The site on this target, a peptidase inhibitor from Streptomyces abyssalis, posed a mixed chemical problem. A binder had to pair with the edge of a strand, cover hydrophobic side chains beside a short helix, and accommodate both acidic and basic residues nearby. All structures and effects described here were computational, with each verdict coming from a predicted interface rather than an experiment.

Target sequence: MPASAQAAPVSQSPAVKAQQAQPSADAAAKGYKRCPKGYFCLFTGKNGKGAMARFKRGAHDLGDFGMDNSATSVWNRTSKYVKVYRKTNYRGYMGYFSPGAGGTMKKADNKISSLKVAR

Starting minibinder, 69 residues: MKVYSFLIRKGENYVRITAKYDEKKDDYKKVIIEEYTPDEGLQQLIASGKEAKRYKKEVEKLIKKAKKQ

In silico complex, binder last:
Amino acid sequence: MPASAQAAPVSQSPAVKAQQAQPSADAAAKGYKRCPKGYFCLFTGKNGKGAMARFKRGAHDLGDFGMDNSATSVWNRTSKYVKVYRKTNYRGYMGYFSPGAGGTMKKADNKISSLKVAR
Amino acid sequence: MKVYSFLIRKGENYVRITAKYDEKKDDYKKVIIEEYTPDEGLQQLIASGKEAKRYKKEVEKLIKKAKKQ
């Protein structure tokens, strides 16, 4: 699916900031708050729980951290779009997260292997 | 408790593991795995408590790789 440089997502699940979509605000807020402003963050558990990985510009191989196919929730605290890929080295495009978007993933759950923060 | 820090060569780049290990329980309490690449910058995995325990096998695999270098 050819995506132009449009602001709107193409067929993916992250619609709102993860904090606003959480079933338990206190527990979710603690987990997601580990993500610093300016970073894109992945979490191995739902609702910002589990181990956290953080990225400012991208990751060509999440397997370097034992995070390959392990991300379950996400929070994009950058001001940029972040593209995610099923394979390493930006192959197998799966979609993107708008600035501020996040939450527990459905389609991309445990399937992300690389990611790129737009310039 | 013991604190380990290892550097693993990955082509032109390095991955650093810092781990806090509980000898009595044979588990990890905190694990940080980080990599810097020119195109992606700093990338960091941070696992604490239960999540650090789940990384035991991954940490030990990476430590073995580091010792072979």

Each mutant was built on the best design so far, the incumbent, and compared with it.

## Mutant 1

According to the prediction, the mutant combining tyrosine 36 to glutamine, glutamine 43 to valine and leucine 45 to isoleucine bound far worse than the incumbent. No reliable complex emerged. In the binder's fourth strand, Gln43 had rested on target Phe55, Gly58, Ala59 and Phe65, and Leu45 on target Ala53, Phe65 and Met67. Beta-branched replacements may have fitted poorly, though the edits were not separated.

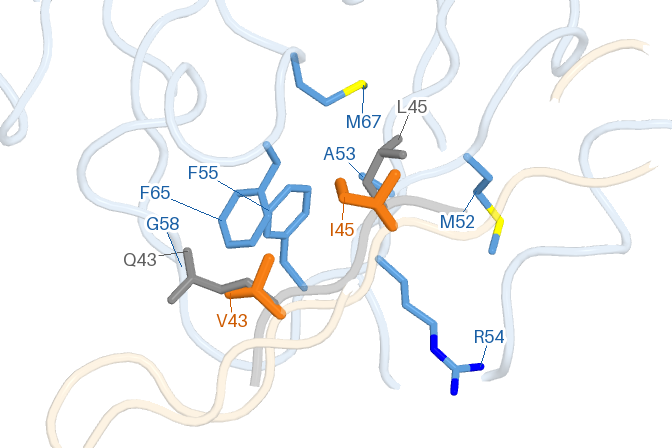
Glutamine 43 to valine and leucine 45 to isoleucine near target Phe55, Phe65 and Met67, with old side chains gray, new ones orange and target residues blue. Here and below, any dashes link polar atoms that lie close in one sampled model; the text counts only contacts that most of the models share.

## Mutant 2

Applied to this binder, glutamate 34 to lysine, leucine 45 to alanine and glutamate 51 to lysine were predicted to be highly detrimental to binding. The model could not place the binder with confidence. Alanine would have removed most of Leu45's hydrophobic surface, but the two charge reversals, one at a helix position facing target Gly50 and Ala51, could also have mattered.

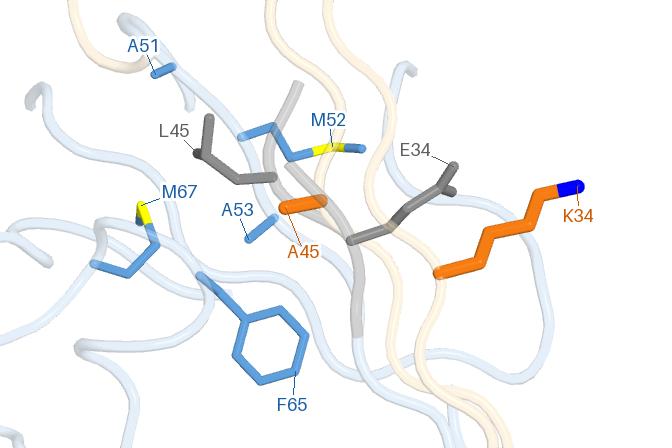
Leucine 45 to alanine and glutamate 34 to lysine near target Ala53, Phe65 and Met67.

## Mutant 3

Taken together, isoleucine 33 to leucine, glutamate 35 to tyrosine and glutamate 51 to glycine appeared to disfavor binding in the model. Tyr35 gained a hydrogen bond to the backbone of target Asp64, but Leu33 only grazed target Phe65, where isoleucine had packed, and Gly51 gave up the contacts with target Gly50 and Ala51. Those losses, amid other shifts in packing, may have outweighed the new bond.

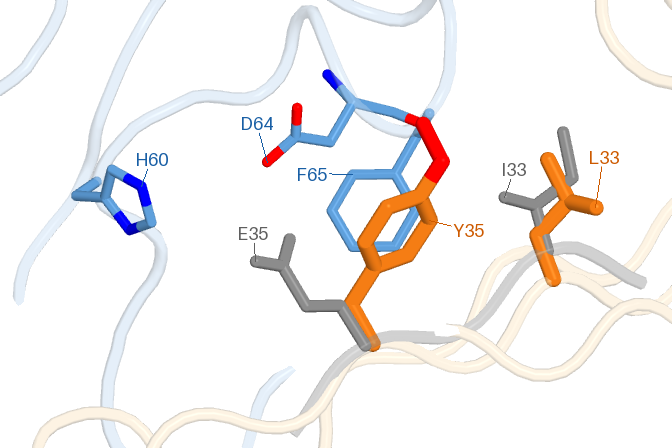
Glutamate 35 to tyrosine and isoleucine 33 to leucine beside target Asp64 and Phe65.

## Mutant 4

In this binder, proline 38 to tyrosine did not appreciably alter predicted binding. Either loop residue made a backbone hydrogen bond to target Arg57, so the side chain seemed to matter little. Proline stayed.

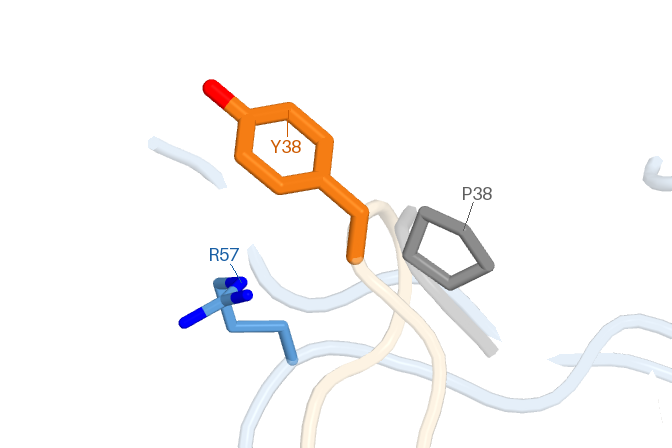
Proline 38 to tyrosine beside target Arg57.

## Mutant 5

The computed result for glutamate 35 to leucine, leucine 42 to lysine and leucine 45 to tryptophan was much weaker binding. The docking became uncertain. Tryptophan may have been too bulky for Leu45's place against target Phe65 and Met67, and Lys42 would have brought positive charge near target Arg54 and Lys56. Neither explanation was tested alone.

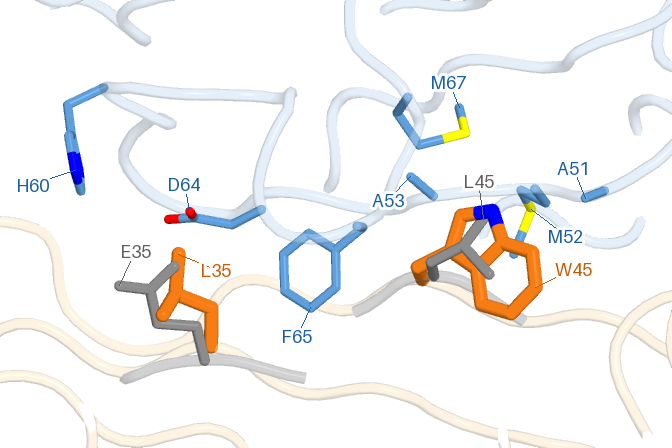
Leucine 45 to tryptophan and glutamate 35 to leucine near target Asp64, Phe65 and Met67.

## Mutant 6

It seemed that glutamine 44 to methionine left predicted affinity lower. Methionine preserved the backbone pairing and packing with target Arg54 but lost the side-chain hydrogen bond to it. That polar contact probably gave glutamine its advantage.

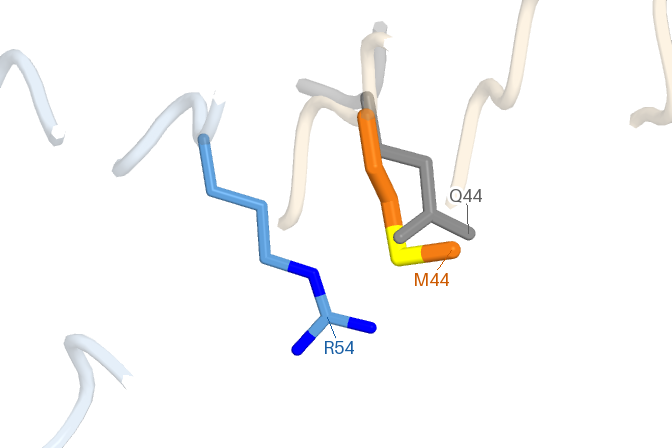
Glutamine 44 to methionine beside target Arg54.

## Mutant 7

The prediction had the mutant carrying glutamate 34 to leucine, glutamine 43 to glutamate and glutamate 51 to glutamine binding far worse than the incumbent. It had no dependable binding mode. Glu43 would have kept glutamine's shape while pressing a charge against target Phe55 and Phe65, a plausible cost, although the other edits could have contributed.

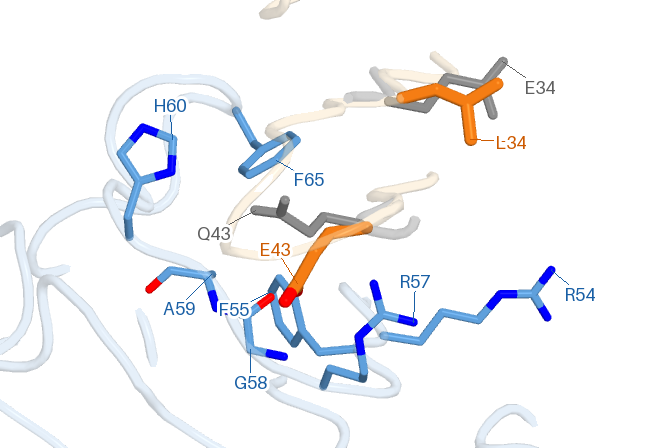
Glutamine 43 to glutamate and glutamate 34 to leucine, overlaid on the earlier design's pose near target Phe55, Ala59 and Phe65.

## Mutant 8

Applied to this binder, glutamate 35 to lysine was predicted to be strongly beneficial for binding. On the binder's third strand, Glu35 had held a negative charge close to target Asp64. Lysine replaced that likely repulsion with a salt bridge and still packed on target Phe65. Although binder Leu45 lost touch with target Ala53, this mutant became the incumbent.

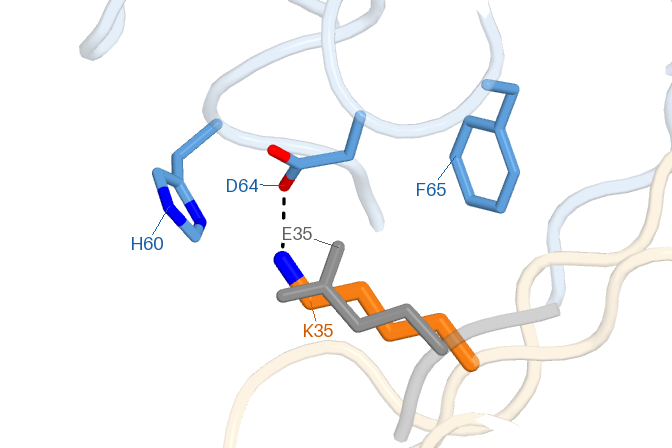
Glutamate 35 to lysine beside target His60, Asp64 and Phe65.

## Mutant 9

Taken on its own, lysine 35 to methionine appeared roughly neutral for predicted binding. Methionine packed on target Asp64 and Phe65 without a salt bridge, which suggested that the preceding gain came mostly from removing the acid. The uncharged residues in mutants 3 and 5 had been accompanied by other edits that could have masked such a benefit. Lysine stayed.

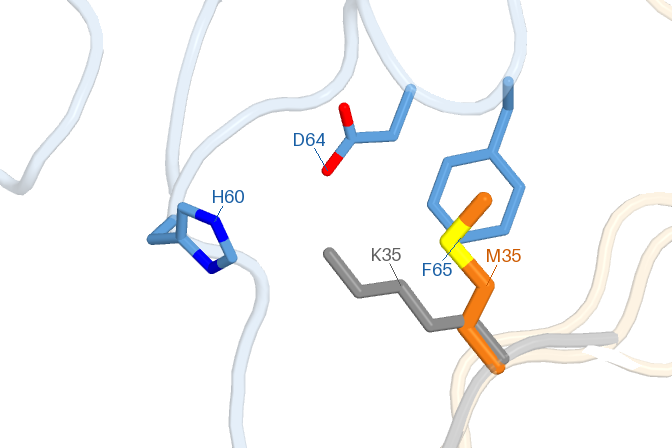
Lysine 35 to methionine beside target His60, Asp64 and Phe65.

## Mutant 10

In this binder, glutamate 40 to tyrosine, tyrosine 55 to aspartate and glutamate 58 to aspartate sharply reduced predicted binding. No trustworthy pose remained. In the incumbent, binder Glu40 had hydrogen-bonded to target His60 and Tyr90, while the helix residues Tyr55 and Glu58 touched target Ala51 and Phe65, respectively. Disturbing either region could have been responsible.

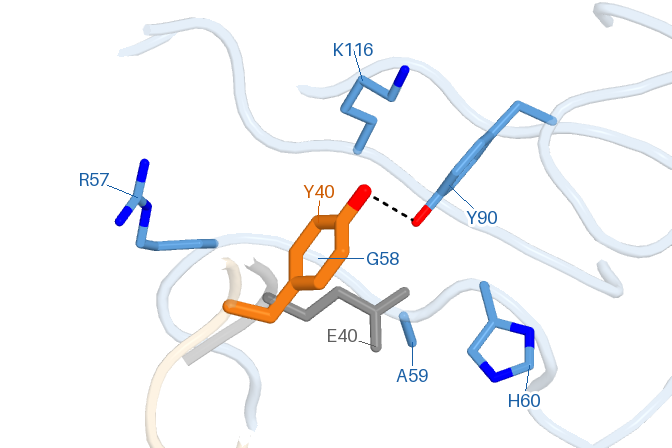
Glutamate 40 to tyrosine near target Arg57, His60 and Tyr90.

## Mutant 11

For glutamate 40 to arginine, the computation gave much weaker binding. Arginine kept the backbone pairing with target Arg57 and Gly58 but lost the hydrogen bonds to target His60 and Tyr90. A new bond from binder Arg54 to target Ser70 did not compensate. The site apparently favored a carboxylate that could accept hydrogen bonds, consistent with mutant 10.

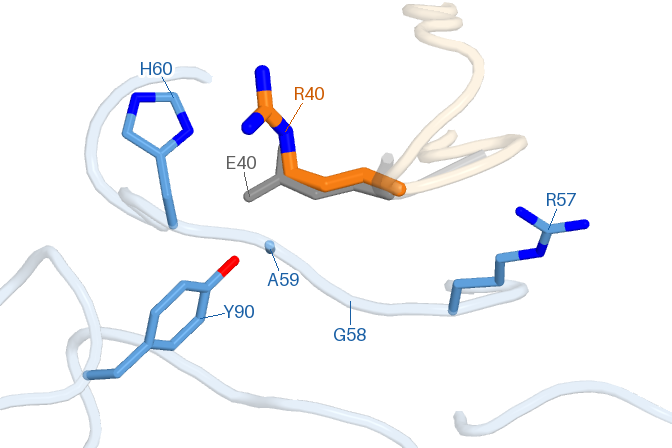
Glutamate 40 to arginine near target Arg57, His60 and Tyr90.

## Mutant 12

It seemed that leucine 42 to phenylalanine, tyrosine 55 to phenylalanine and glutamate 58 to proline left predicted affinity about where it was. Binder Phe42 kept leucine's contacts, and binder Phe55 extended its packing from target Ala51 to Phe65, Gly66 and Met67. Pro58 touched target Gly66 instead of Phe65. Proline can strain a helix and may have offset the added packing. None of these edits was carried forward.

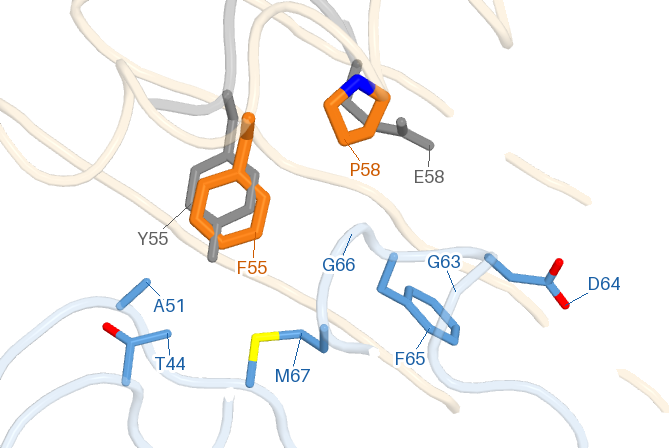
Tyrosine 55 to phenylalanine and glutamate 58 to proline near target Ala51, Phe65, Gly66 and Met67.

## Mutant 13

According to the prediction, the glutamine 43 to aspartate mutant bound far worse than the incumbent. This edit alone left the complex without a credible pose. Valine and glutamate had also appeared here in poorly ranked mutants, so the surface around target Phe55, Ala59 and Phe65 probably called for both glutamine's reach and its neutrality.

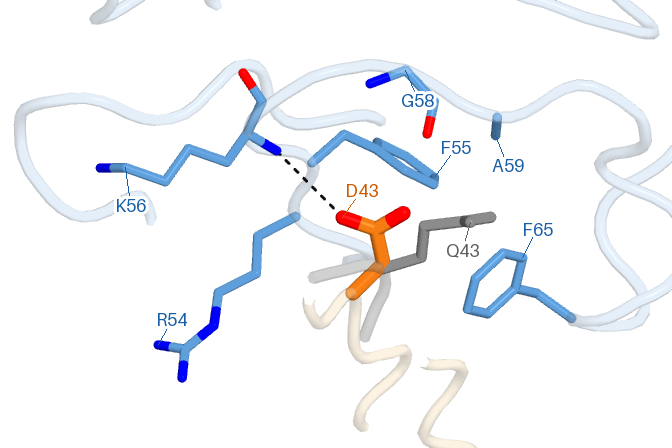
Glutamine 43 to aspartate near target Phe55, Ala59 and Phe65.

## Mutant 14

Applied alone, leucine 42 to phenylalanine was predicted to be essentially neutral for binding. Like leucine, the ring packed on target Tyr39 while the backbone paired with target Lys56, so the extra bulk apparently added little. The incumbent stood.

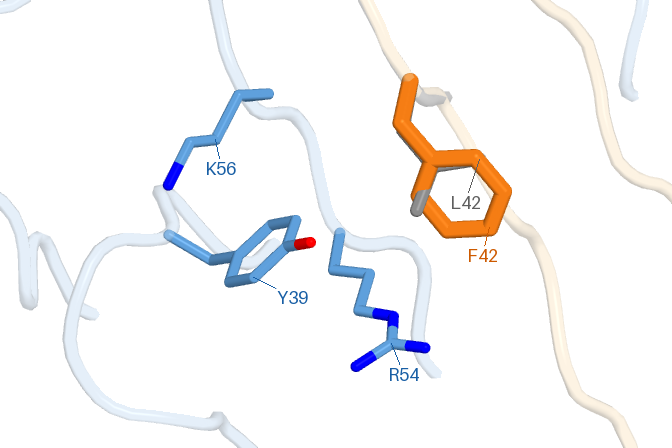
Leucine 42 to phenylalanine near target Tyr39, Arg54 and Lys56.

## Mutant 15

Taken together, leucine 42 to phenylalanine, glutamate 51 to aspartate and glutamate 60 to aspartate appeared to favor binding in the model. The contacts did not explain why: Phe42 kept leucine's partners, Asp51 still rested on target Gly50 and Ala51, and binder residue 60 made no lasting contact in either form. Since Phe42 alone had been neutral, one or both aspartates, or the combination, presumably helped. All three edits entered the incumbent.

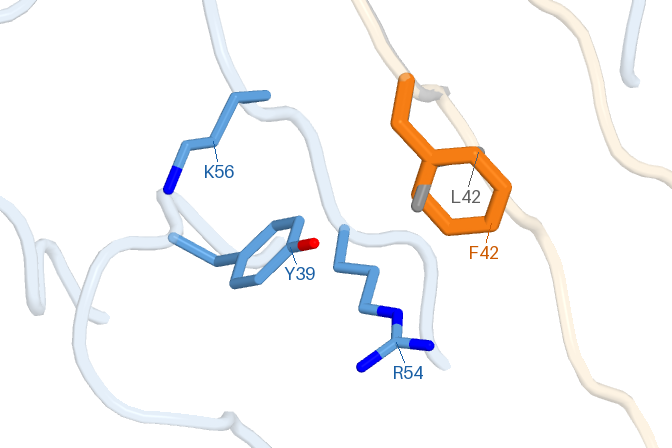
Leucine 42 to phenylalanine, one of this mutant's edits, near target Tyr39, Arg54 and Lys56.

## Mutant 16

In this binder, tyrosine 55 to phenylalanine boosted predicted binding. Tyrosine had touched target Ala51 and Gly66, and phenylalanine added target Phe65 and Met67. Without its hydroxyl, the ring probably settled more fully onto this hydrophobic patch. The same packing had brought no net gain in mutant 12, perhaps because of Pro58 or the absence of the two aspartates. The edit was kept.

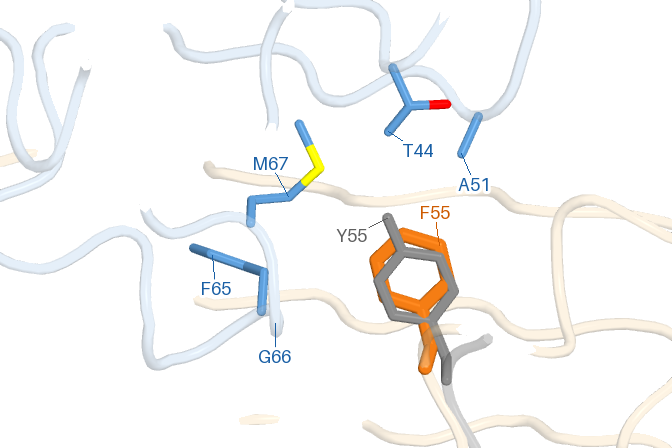
Tyrosine 55 to phenylalanine near target Ala51, Phe65, Gly66 and Met67.

## The final design

Mutant 16 was the best overall, with a confidently modelled interface and far better predicted binding than the start. It differed from the start at Lys35, Phe42, Asp51, Phe55 and Asp60.

Final sequence: MKVYSFLIRKGENYVRITAKYDEKKDDYKKVIIEKYTPDEGFQQLIASGKDAKRFKKEVDKLIKKAKKQ

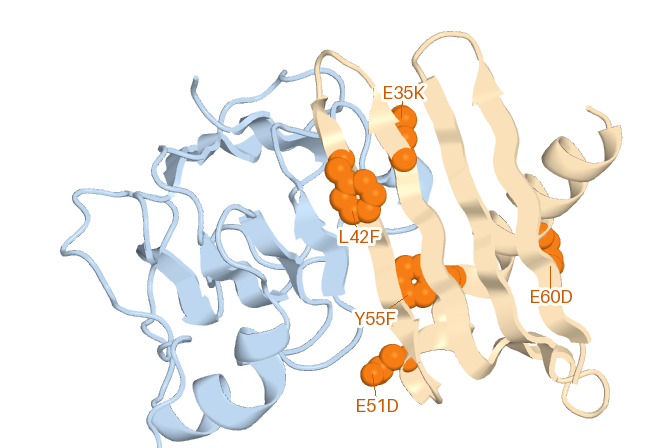
The final complex, with the target pale blue, the binder pale orange and the side chains that differ from the start as orange spheres.

## What the target wanted

The predictions favored a strand running along the target's edge, with binder residues 40, 42, 44 and 46 making backbone hydrogen bonds between target Met52 and Gly58. On that strand they preferred Glu40 for target His60 and Tyr90, a neutral Gln43 against target Phe55 and Phe65, and Gln44 to hydrogen-bond with target Arg54. Single edits argued against arginine at 40, aspartate at 43 and methionine at 44.

They also favored hydrophobic cover for target Phe65 and Met67, supplied by binder Ile33, Leu45 and Phe55. Every mutant that replaced Ile33 or Leu45 fared worse, though each carried other edits. At binder position 35, beside target Asp64, lysine and methionine served about equally, and glutamate was the residue to avoid. Binder position 38 tolerated proline or tyrosine and position 42 leucine or phenylalanine, while the aspartates at 51 and 60 were supported only as part of a combination.